# A nanobody against an IS66 transposase zinc-finger binding domain

A helical tryptophan is the landmark of this binding site, offering a broad, flat ring for a binder to rest against. The target is a transposase IS66 zinc-finger binding domain-containing protein from Alphaproteobacteria, possibly one domain of it, and the binder is a nanobody. All structures and outcomes here are computed predictions, unverified by measurement.

Target sequence: MAANYNRPKPIDPIWYRQGCYLRIYCACGRRVVAPLGDFARSRRISFDTRIYELIARLRCSQCRRKPYADVSRNRSGN

Starting nanobody: EVQLVESGGGLVQAGGSLRLSCVASGITLANNITAWYRQPPGNERDWVATIRNSGTAYADSVKGRFTVSRDNAKNTLYLQMNSLEPEDTATYYCWDHNNNIWGQGTLVTVSS

The predicted pose of the binder on its target:
């Protein structure tokens, strides 16, 4: 229970998980790992946006395909 | 004119406390997502804490030591900083998400 309590959930809004890491991996090889809040702020995304909504809108700027993405507590995926 | 103005920074010894203030004019902070960031010397600006009507959130490095609060009647955002460490040395900025504006910053120096 405690170990999973602090993990970011798809329903969580960005403002609550600003310090978590958005990790984006595209089949074309492009990769982005950044603090979720910094990513959202730089792209003018509303901080009331939920994580699943953000991920659903992602497109690779290089190849335009939908990338793999998640949000984690640290850069390595935990 | 729209402004956020931080104050309360200064020199403090490790273990000490400071309270930062951010006064808004030209906009109303109530109902907004407002936050503190800090920029250590020679480093990028890092998120510290956020407050909105439904709650607060903190960076792991400051949890239990820092408290963000807001007095909507005074249109002022606060950061209470306790148990300060030299690693907390930075320029502290307030930010209003809804209007995407920043203050000019207030310097906090924590000496050992």
């Amino acid at each position: 229970m405690a170990a999973n309590y602090n993990r970011p959930k798809p329903i969580d809004p960005i403002w609550y998980r600003q310090g978590c890491y958005l990790r984006i991996y595209c089949a074309c090889g492009r990769r982005v790992v950044a603090p979720l809040g910094d990513f959202a702020r730089s792209r003018r995304i509303s901080f009331d946006t939920r994580i699943y909504e953000l991920i659903a809108r992602l497109r690779c700027s290089q190849c335009r395909r939908k990338p793999y993405a998640d949000v984690s507590r640290n850069r390595s995926g935990n | 004119e729209v402004q956020l103005v931080e104050s309360g920074g200064g020199l403090v010894q490790a273990g000490g406390s400071l309270r930062l203030s951010c006064v808004a004019s030209g906009i109303t902070l109530a109902n907004n997502i407002t936050a503190w960031y800090r920029q250590p010397p020679g480093n990028e600006r890092d998120w510290v804490a956020t407050i909105r009507n439904s709650g607060t959130a903190y960076a792991d490095s400051v949890k239990g030591r820092f408290t963000v609060s807001r007095d909507n009647a005074k249109n002022t955002l606060y950061l209470q900083m306790n148990s300060l460490e030299p690693e907390d040395t930075a320029t502290y900025y307030c930010w209003d998400h809804n209007n995407n504006i920043w203050g000019q910053g207030t310097l906090v120096t924590v000496s050992s």

Numbering runs sequentially along each chain, with no antibody scheme. Every mutation is in the binder, and each trial is built on and compared with the baseline, the best design up to that point.

## The aromatic patch

The target's tryptophan, W15, starts out against binder I33, R52 and A57, while target F47 meets binder I33, W95 and H97. Polar groups surround these rings. Target Q18 hydrogen-bonds to binder Y37, W47 and T50, target D48 pairs with binder R52, and target R41 lies against binder W95 and W102.

Trial 1 is T50F+R52Y+W95D+N100E. In CDR2, T50 hydrogen-bonds to target Q18, and R52 rests on W15 while forming a salt bridge with D48. In CDR3, W95 covers target R41 and F47, and N100 grazes R44. The combination is expected to lower affinity sharply. No reliable pose emerges, plausibly because a hydrogen bond, a salt bridge and a large ring are all removed together.

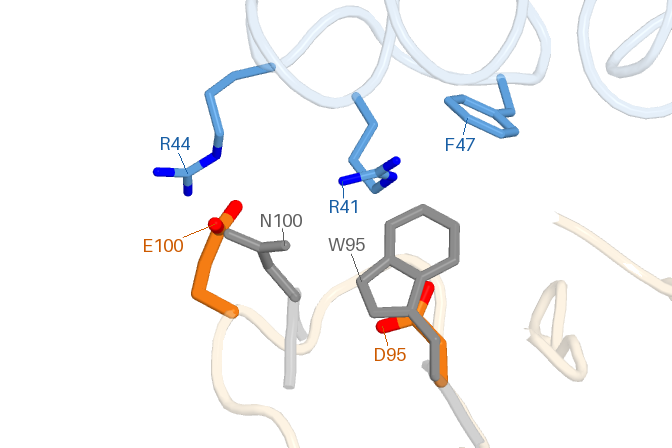
N100E and W95D overlaid on the baseline pose near target R41, R44 and F47, with old side chains gray, new ones orange and target residues blue. The close-ups each come from a single predicted structure, whose polar contacts are dashed; the text goes by what most predictions agree on, which may be fewer bonds.

Trial 2 is I33N+G55F+T56Y+H97F. I33, in CDR1, lies against target W15 and F47; G55 brushes W15, and T56 brushes W15 and Y16. H97 contacts target S46 and F47 and hydrogen-bonds to the F47 backbone. Predicted binding is severely impaired, and the binder cannot be placed with confidence. Polar asparagine may suit the aromatic patch poorly, and phenylalanine cannot make histidine's hydrogen bond, but neither change is isolated.

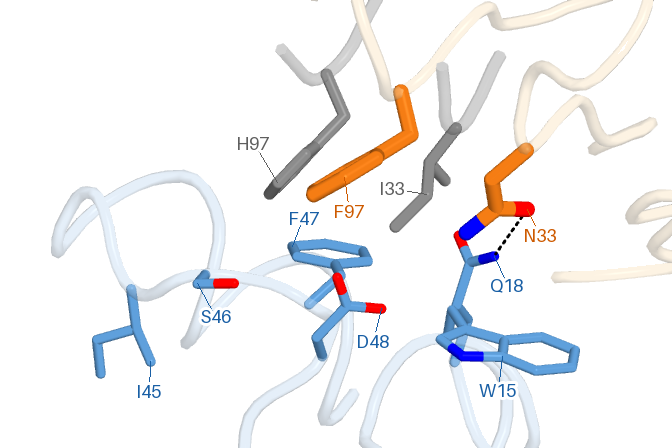
H97F and I33N with target W15, Q18, S46, F47 and D48.

Trial 3 is W95E alone, replacing the ring that covers target R41 and F47. In the model, this variant seems to bind much less strongly than the baseline. Its pose is uncertain. Glutamate could pair with arginine, but in this background that apparently does not make up for the lost packing.

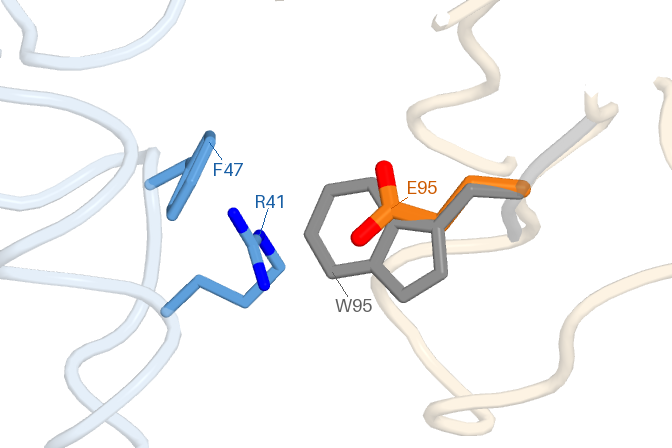
W95E overlaid on the baseline pose beside target R41 and F47.

Trial 4 is T56F, at a CDR2 position that only skims target W15 and Y16. The mutation is predicted to make the nanobody bind better, and it joins the baseline. F56 touches those residues just as lightly, so local contacts do not explain the gain. Elsewhere, binder D60 gains a salt bridge with target R73, although binder K63 also comes near that like-charged arginine.

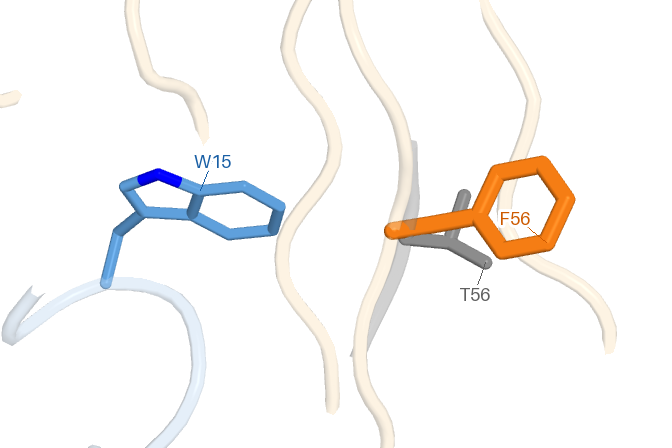
T56F beside target W15.

## CDR3 and CDR1 around F47

Trial 5 is W95E+H97Q. W95 lies against target R41 and F47, while H97 contacts S46 and F47 and bonds to the latter's backbone. The variant is computed to outperform the baseline, and both mutations are carried forward. E95 forms a salt bridge with target R41, and Q97 hydrogen-bonds to Q18 while resting on F47. Binder Y37 gains a hydrogen bond to R41, and K63 no longer sits close to target R73.

The same W95E fared badly in trial 3, so its value appears to depend on its surroundings. Q97 may complete a polar network that accommodates the glutamate, though F56 is also present now and H97Q is not tested alone.

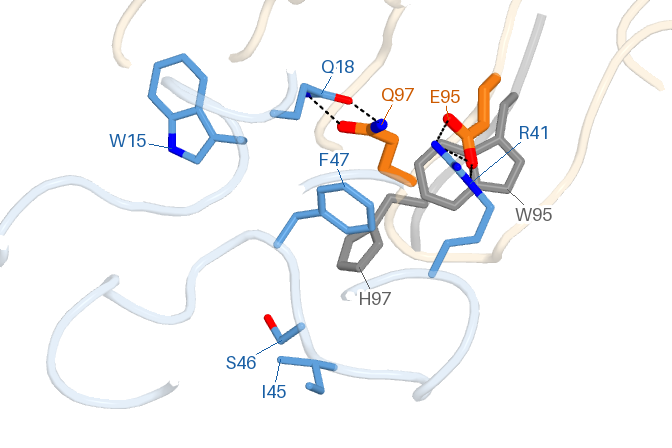
H97Q and W95E with target Q18, R41, S46 and F47.

Trial 6 is I33R+S54D. I33 contacts target W15 and F47, and S54, in CDR2, is at the fringe of W15. The pair is expected to reduce affinity greatly. R33 still meets both rings and adds a salt bridge with target D48, while D54 makes no lasting contact. The cost may come from placing a charge against the aromatic patch, near the already positive binder R52, although D54 could contribute.

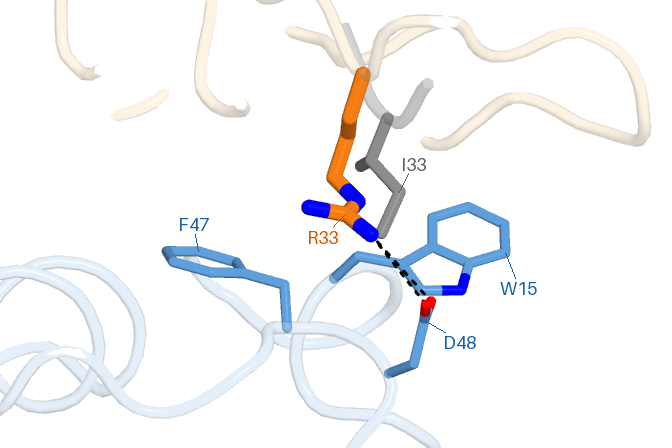
I33R with target W15, F47 and D48.

Trial 7 is Q97Y, replacing the glutamine that bonds to target Q18 and rests on F47. Modelled binding is heavily impaired. The pose shifts: Y97 lies against target K9 and I11 and hydrogen-bonds to D12, while binder I33 and T50 lose their contact with W15. The rigid ring probably does not fit the space that glutamine occupies.

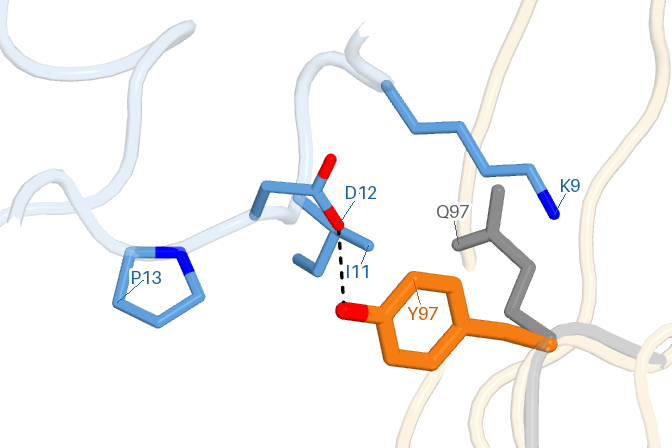
Q97Y near target K9, I11, D12 and P13, with the baseline binder laid onto the variant's pose.

## CDR2 along W15

Trial 8 is R52Y+S54R. R52 lies on target W15 and pairs with D48, whereas S54 just reaches W15. The variant appears, by prediction, to bind far more weakly than the baseline. No dependable pose is found. Tyrosine cannot replace the salt bridge, and an arginine two positions along apparently does not stand in for it.

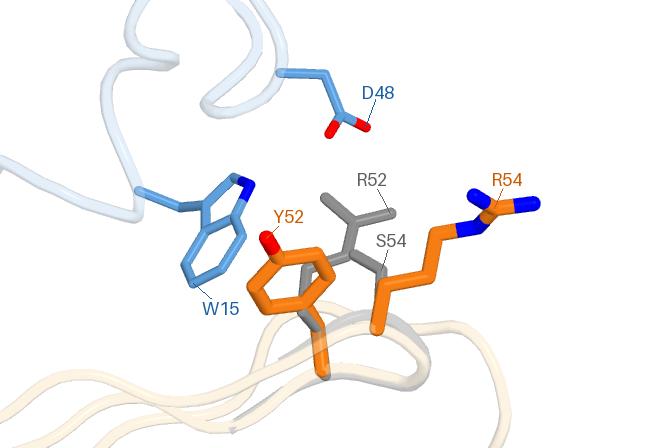
R52Y and S54R overlaid on the baseline pose near target W15 and D48.

Trial 9 is R52W+G55I, changing the same partner of target W15 and D48 along with a glycine that grazes W15. These mutations make predicted binding much worse, and the complex is again poorly defined. Each aromatic tried at binder position 52 removes the charge facing D48, which suggests a shared cause, though each comes with other mutations.

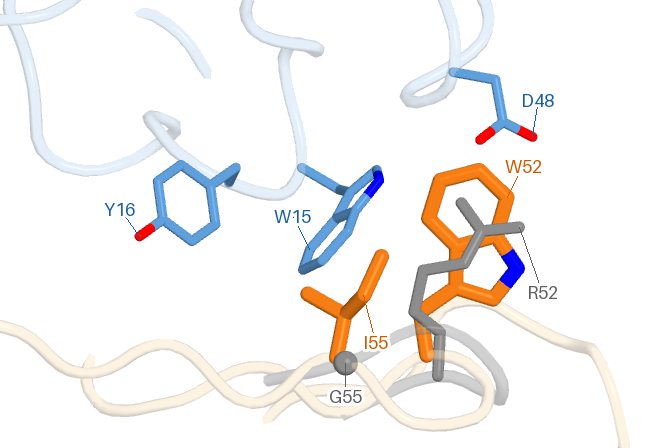
R52W and G55I overlaid on the baseline pose near target W15, Y16 and D48.

Trial 10 is T50S+G55R+F56V+Q97L. T50 contacts target W15 and bonds to Q18, G55 brushes W15, and F56 brushes W15 and Y16. Q97 meets target Q18 and F47. In the prediction, the variant underperforms the baseline. S50 keeps threonine's contacts, R55 settles against W15, and V56 grazes only Y16. L97 retains F47 but cannot hydrogen-bond to Q18, and binder R45 comes close to target R41. The missing bond and the neighbouring positive charges are both plausible costs.

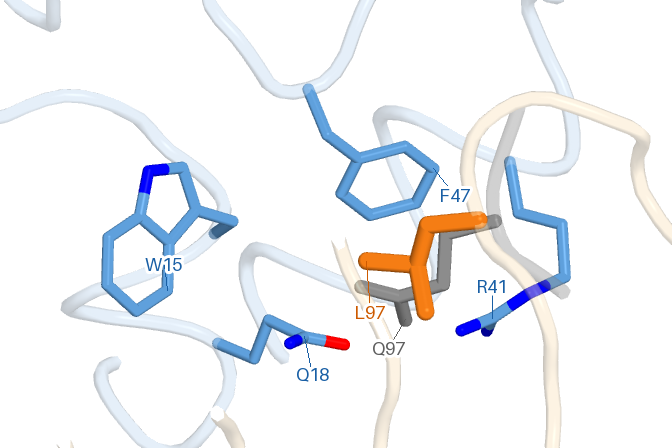
Q97L with target W15, Q18, R41 and F47.

Trial 11 is S54G, removing a small side chain at the edge of target W15. It is expected to leave affinity essentially intact, and the baseline keeps S54. G54 has no persistent target contact, which suggests that the serine's light touch contributes little.

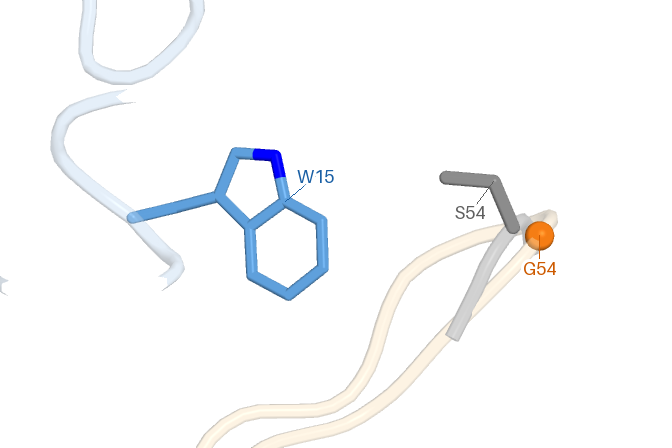
S54G beside target W15.

Trial 12 is A30S+G55E+F56P+Q97K. A30, in CDR1, has no regular target contact. G55 skims target W15, F56 skims W15 and Y16, and Q97 engages Q18 and F47. Computed binding is badly impaired, with no trustworthy pose. Lysine would bring a positive charge near target R41, and proline may distort CDR2, but their effects cannot be separated.

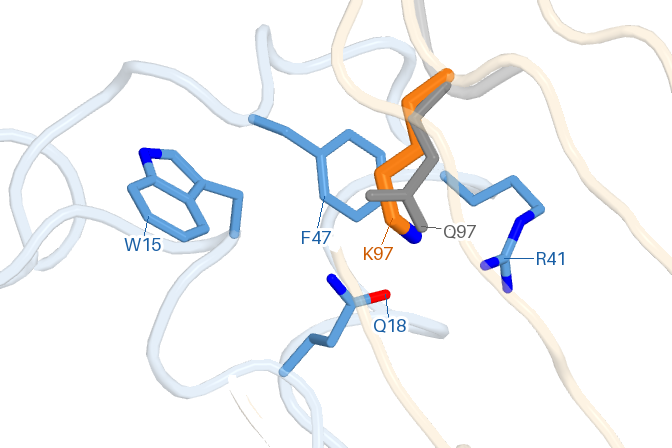
Q97K overlaid on the baseline pose among target W15, Q18, R41 and F47.

Trial 13 is T50S+G55E+F56S+E95Q. T50 meets target W15 and Q18, G55 and F56 lie at the margin of W15, with F56 also near Y16, and E95 pairs with R41. The modelled variant seems to bind much less strongly than the baseline. S50 preserves its contacts, E55 rests on W15, and S56 remains peripheral. Q95 only brushes R41, making the lost salt bridge a likely contributor, alongside removal of the phenylalanine favored in trial 4.

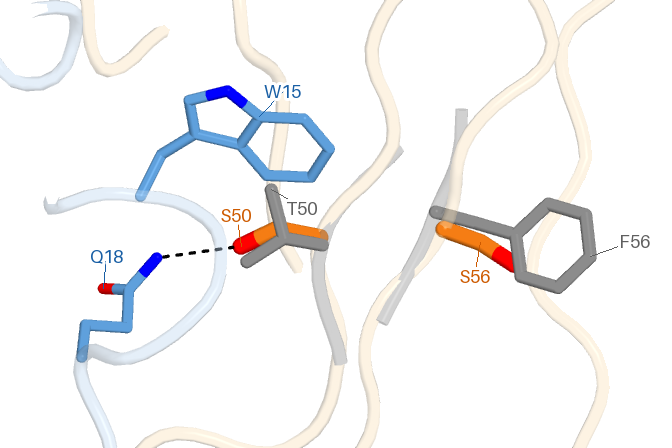
T50S and F56S with target W15 and Q18.

## Across the site, from W15 to R44

Trial 14 is I33T+S54R+A57T+E95Q. I33 lies against target W15 and F47, S54 grazes W15, A57 rests on Y16, and E95 pairs with R41. The set is predicted to make the nanobody bind far worse. No convincing pose results. Neutralizing position 95 while making position 33 smaller and more polar may undermine both sides of the interface.

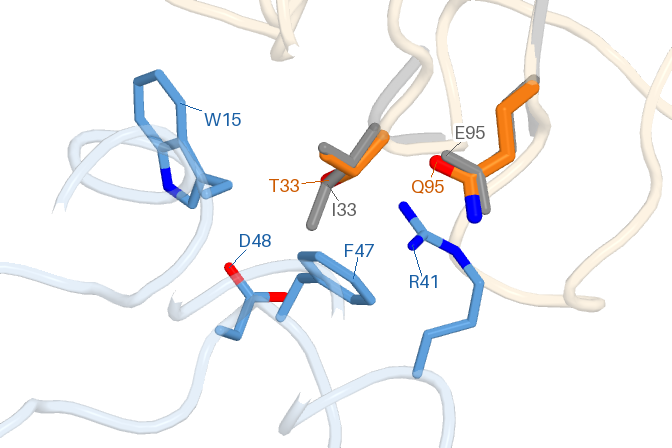
I33T and E95Q overlaid on the baseline pose near target W15, R41, F47 and D48.

Trial 15 is A30S+R52K+G55L+N100Y. A30 makes no steady contact, R52 meets target W15 and D48, G55 brushes W15, and N100 now lies against R41. As modelled, the variant outperforms the baseline, and all four mutations are kept. S30 stays clear of the target, K52 preserves the W15 contact and D48 salt bridge, and L55 packs against W15. Y100 spreads across target R41, R44 and F47 and hydrogen-bonds to the backbone of R44 and I45. Tyrosine suits such a surface because its ring can lie along arginine side chains while its hydroxyl reaches backbone groups. Y100 and L55 are plausible sources of the gain, but neither is isolated.

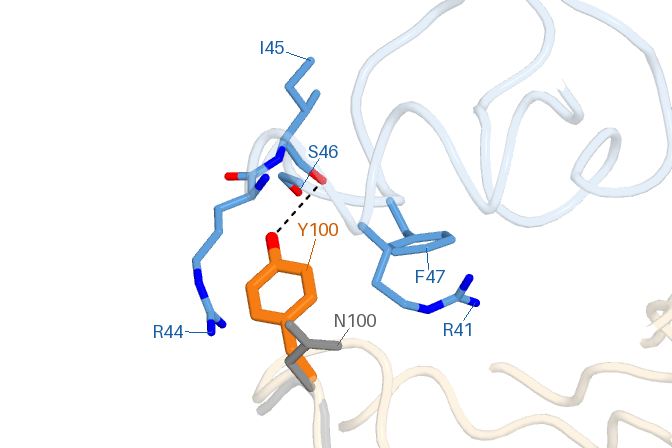
N100Y with target R41, R44, I45, S46 and F47.

Trial 16 is I33L, at the position contacting target W15 and F47. It is expected to lower affinity. L33 touches the same rings, so the contacts do not explain the loss. Isoleucine's branching close to the backbone may simply fit better.

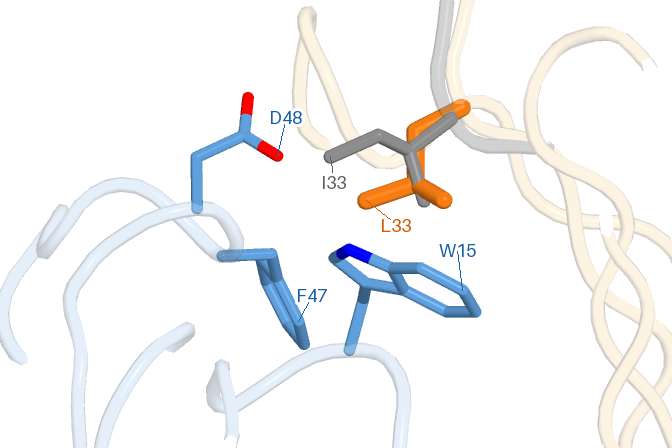
I33L with target W15, F47 and D48.

Trial 17 is K52N+L55F+A57G+E95I. K52 pairs with target D48 and, like L55, lies on W15; A57 contacts Y16, and E95 pairs with R41. Predicted binding is greatly impaired, and the pose is unresolved. Removing the charged partners of both D48 and R41 is a likely reason, though the packing changes may matter too.

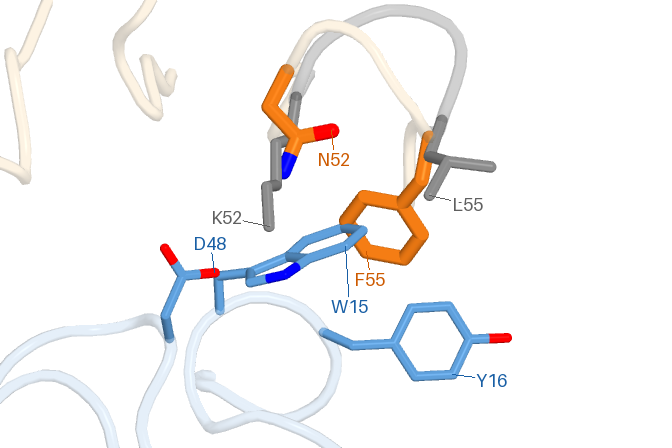
L55F and K52N overlaid on the baseline pose near target W15, Y16 and D48.

## What the target wants

The best design comes from trial 15 and carries A30S+R52K+G55L+T56F+W95E+H97Q+N100Y. It is predicted to bind far better than the starting nanobody, with a confidently modelled interface.

Final nanobody: EVQLVESGGGLVQAGGSLRLSCVASGITLSNNITAWYRQPPGNERDWVATIKNSLFAYADSVKGRFTVSRDNAKNTLYLQMNSLEPEDTATYYCEDQNNYIWGQGTLVTVSS

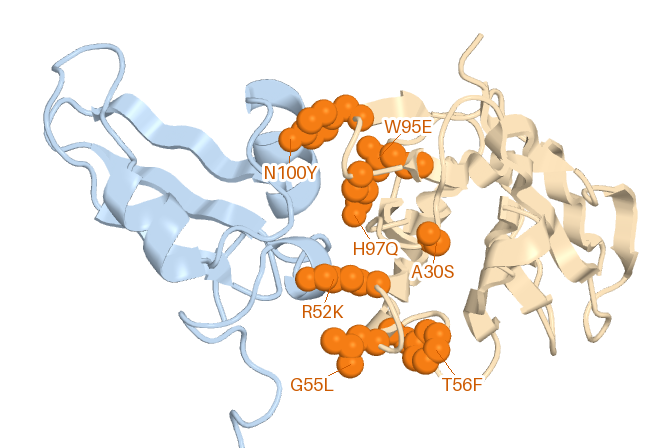
The final complex, with the target pale blue, the binder pale orange and side chains that differ from the start shown as orange spheres.

The predictions favor close-fitting nonpolar side chains against the target's aromatic patch. Binder I33 spans W15 and F47 and is preferred even to leucine, while L55 adds cover on W15 and A57 rests on Y16. Phenylalanine is favored over threonine at binder position 56 for reasons that remain unclear, and position 54 tolerates losing its side chain.

Around the patch, the predictions favor matched polar partners. Target D48 takes a long positive side chain, lysine or arginine, at binder position 52. Target Q18 takes hydrogen bonds from binder Y37, T50 and Q97, with framework W47 alongside. Target R41 takes a glutamate at binder position 95, seen to help only with Q97 and F56 present, and is also met by binder Y37 and W102. A tyrosine at binder position 100 extends the interface to the target's R44 and I45 backbone.

The changes to avoid, on these predictions, are tyrosine at binder position 97, leucine at 33, and glutamate at 95 in the otherwise unchanged starting design. Polar or charged residues at 33, an uncharged residue at 52 and loss of the established E95 salt bridge also look unfavorable, although that evidence comes only from combined mutations.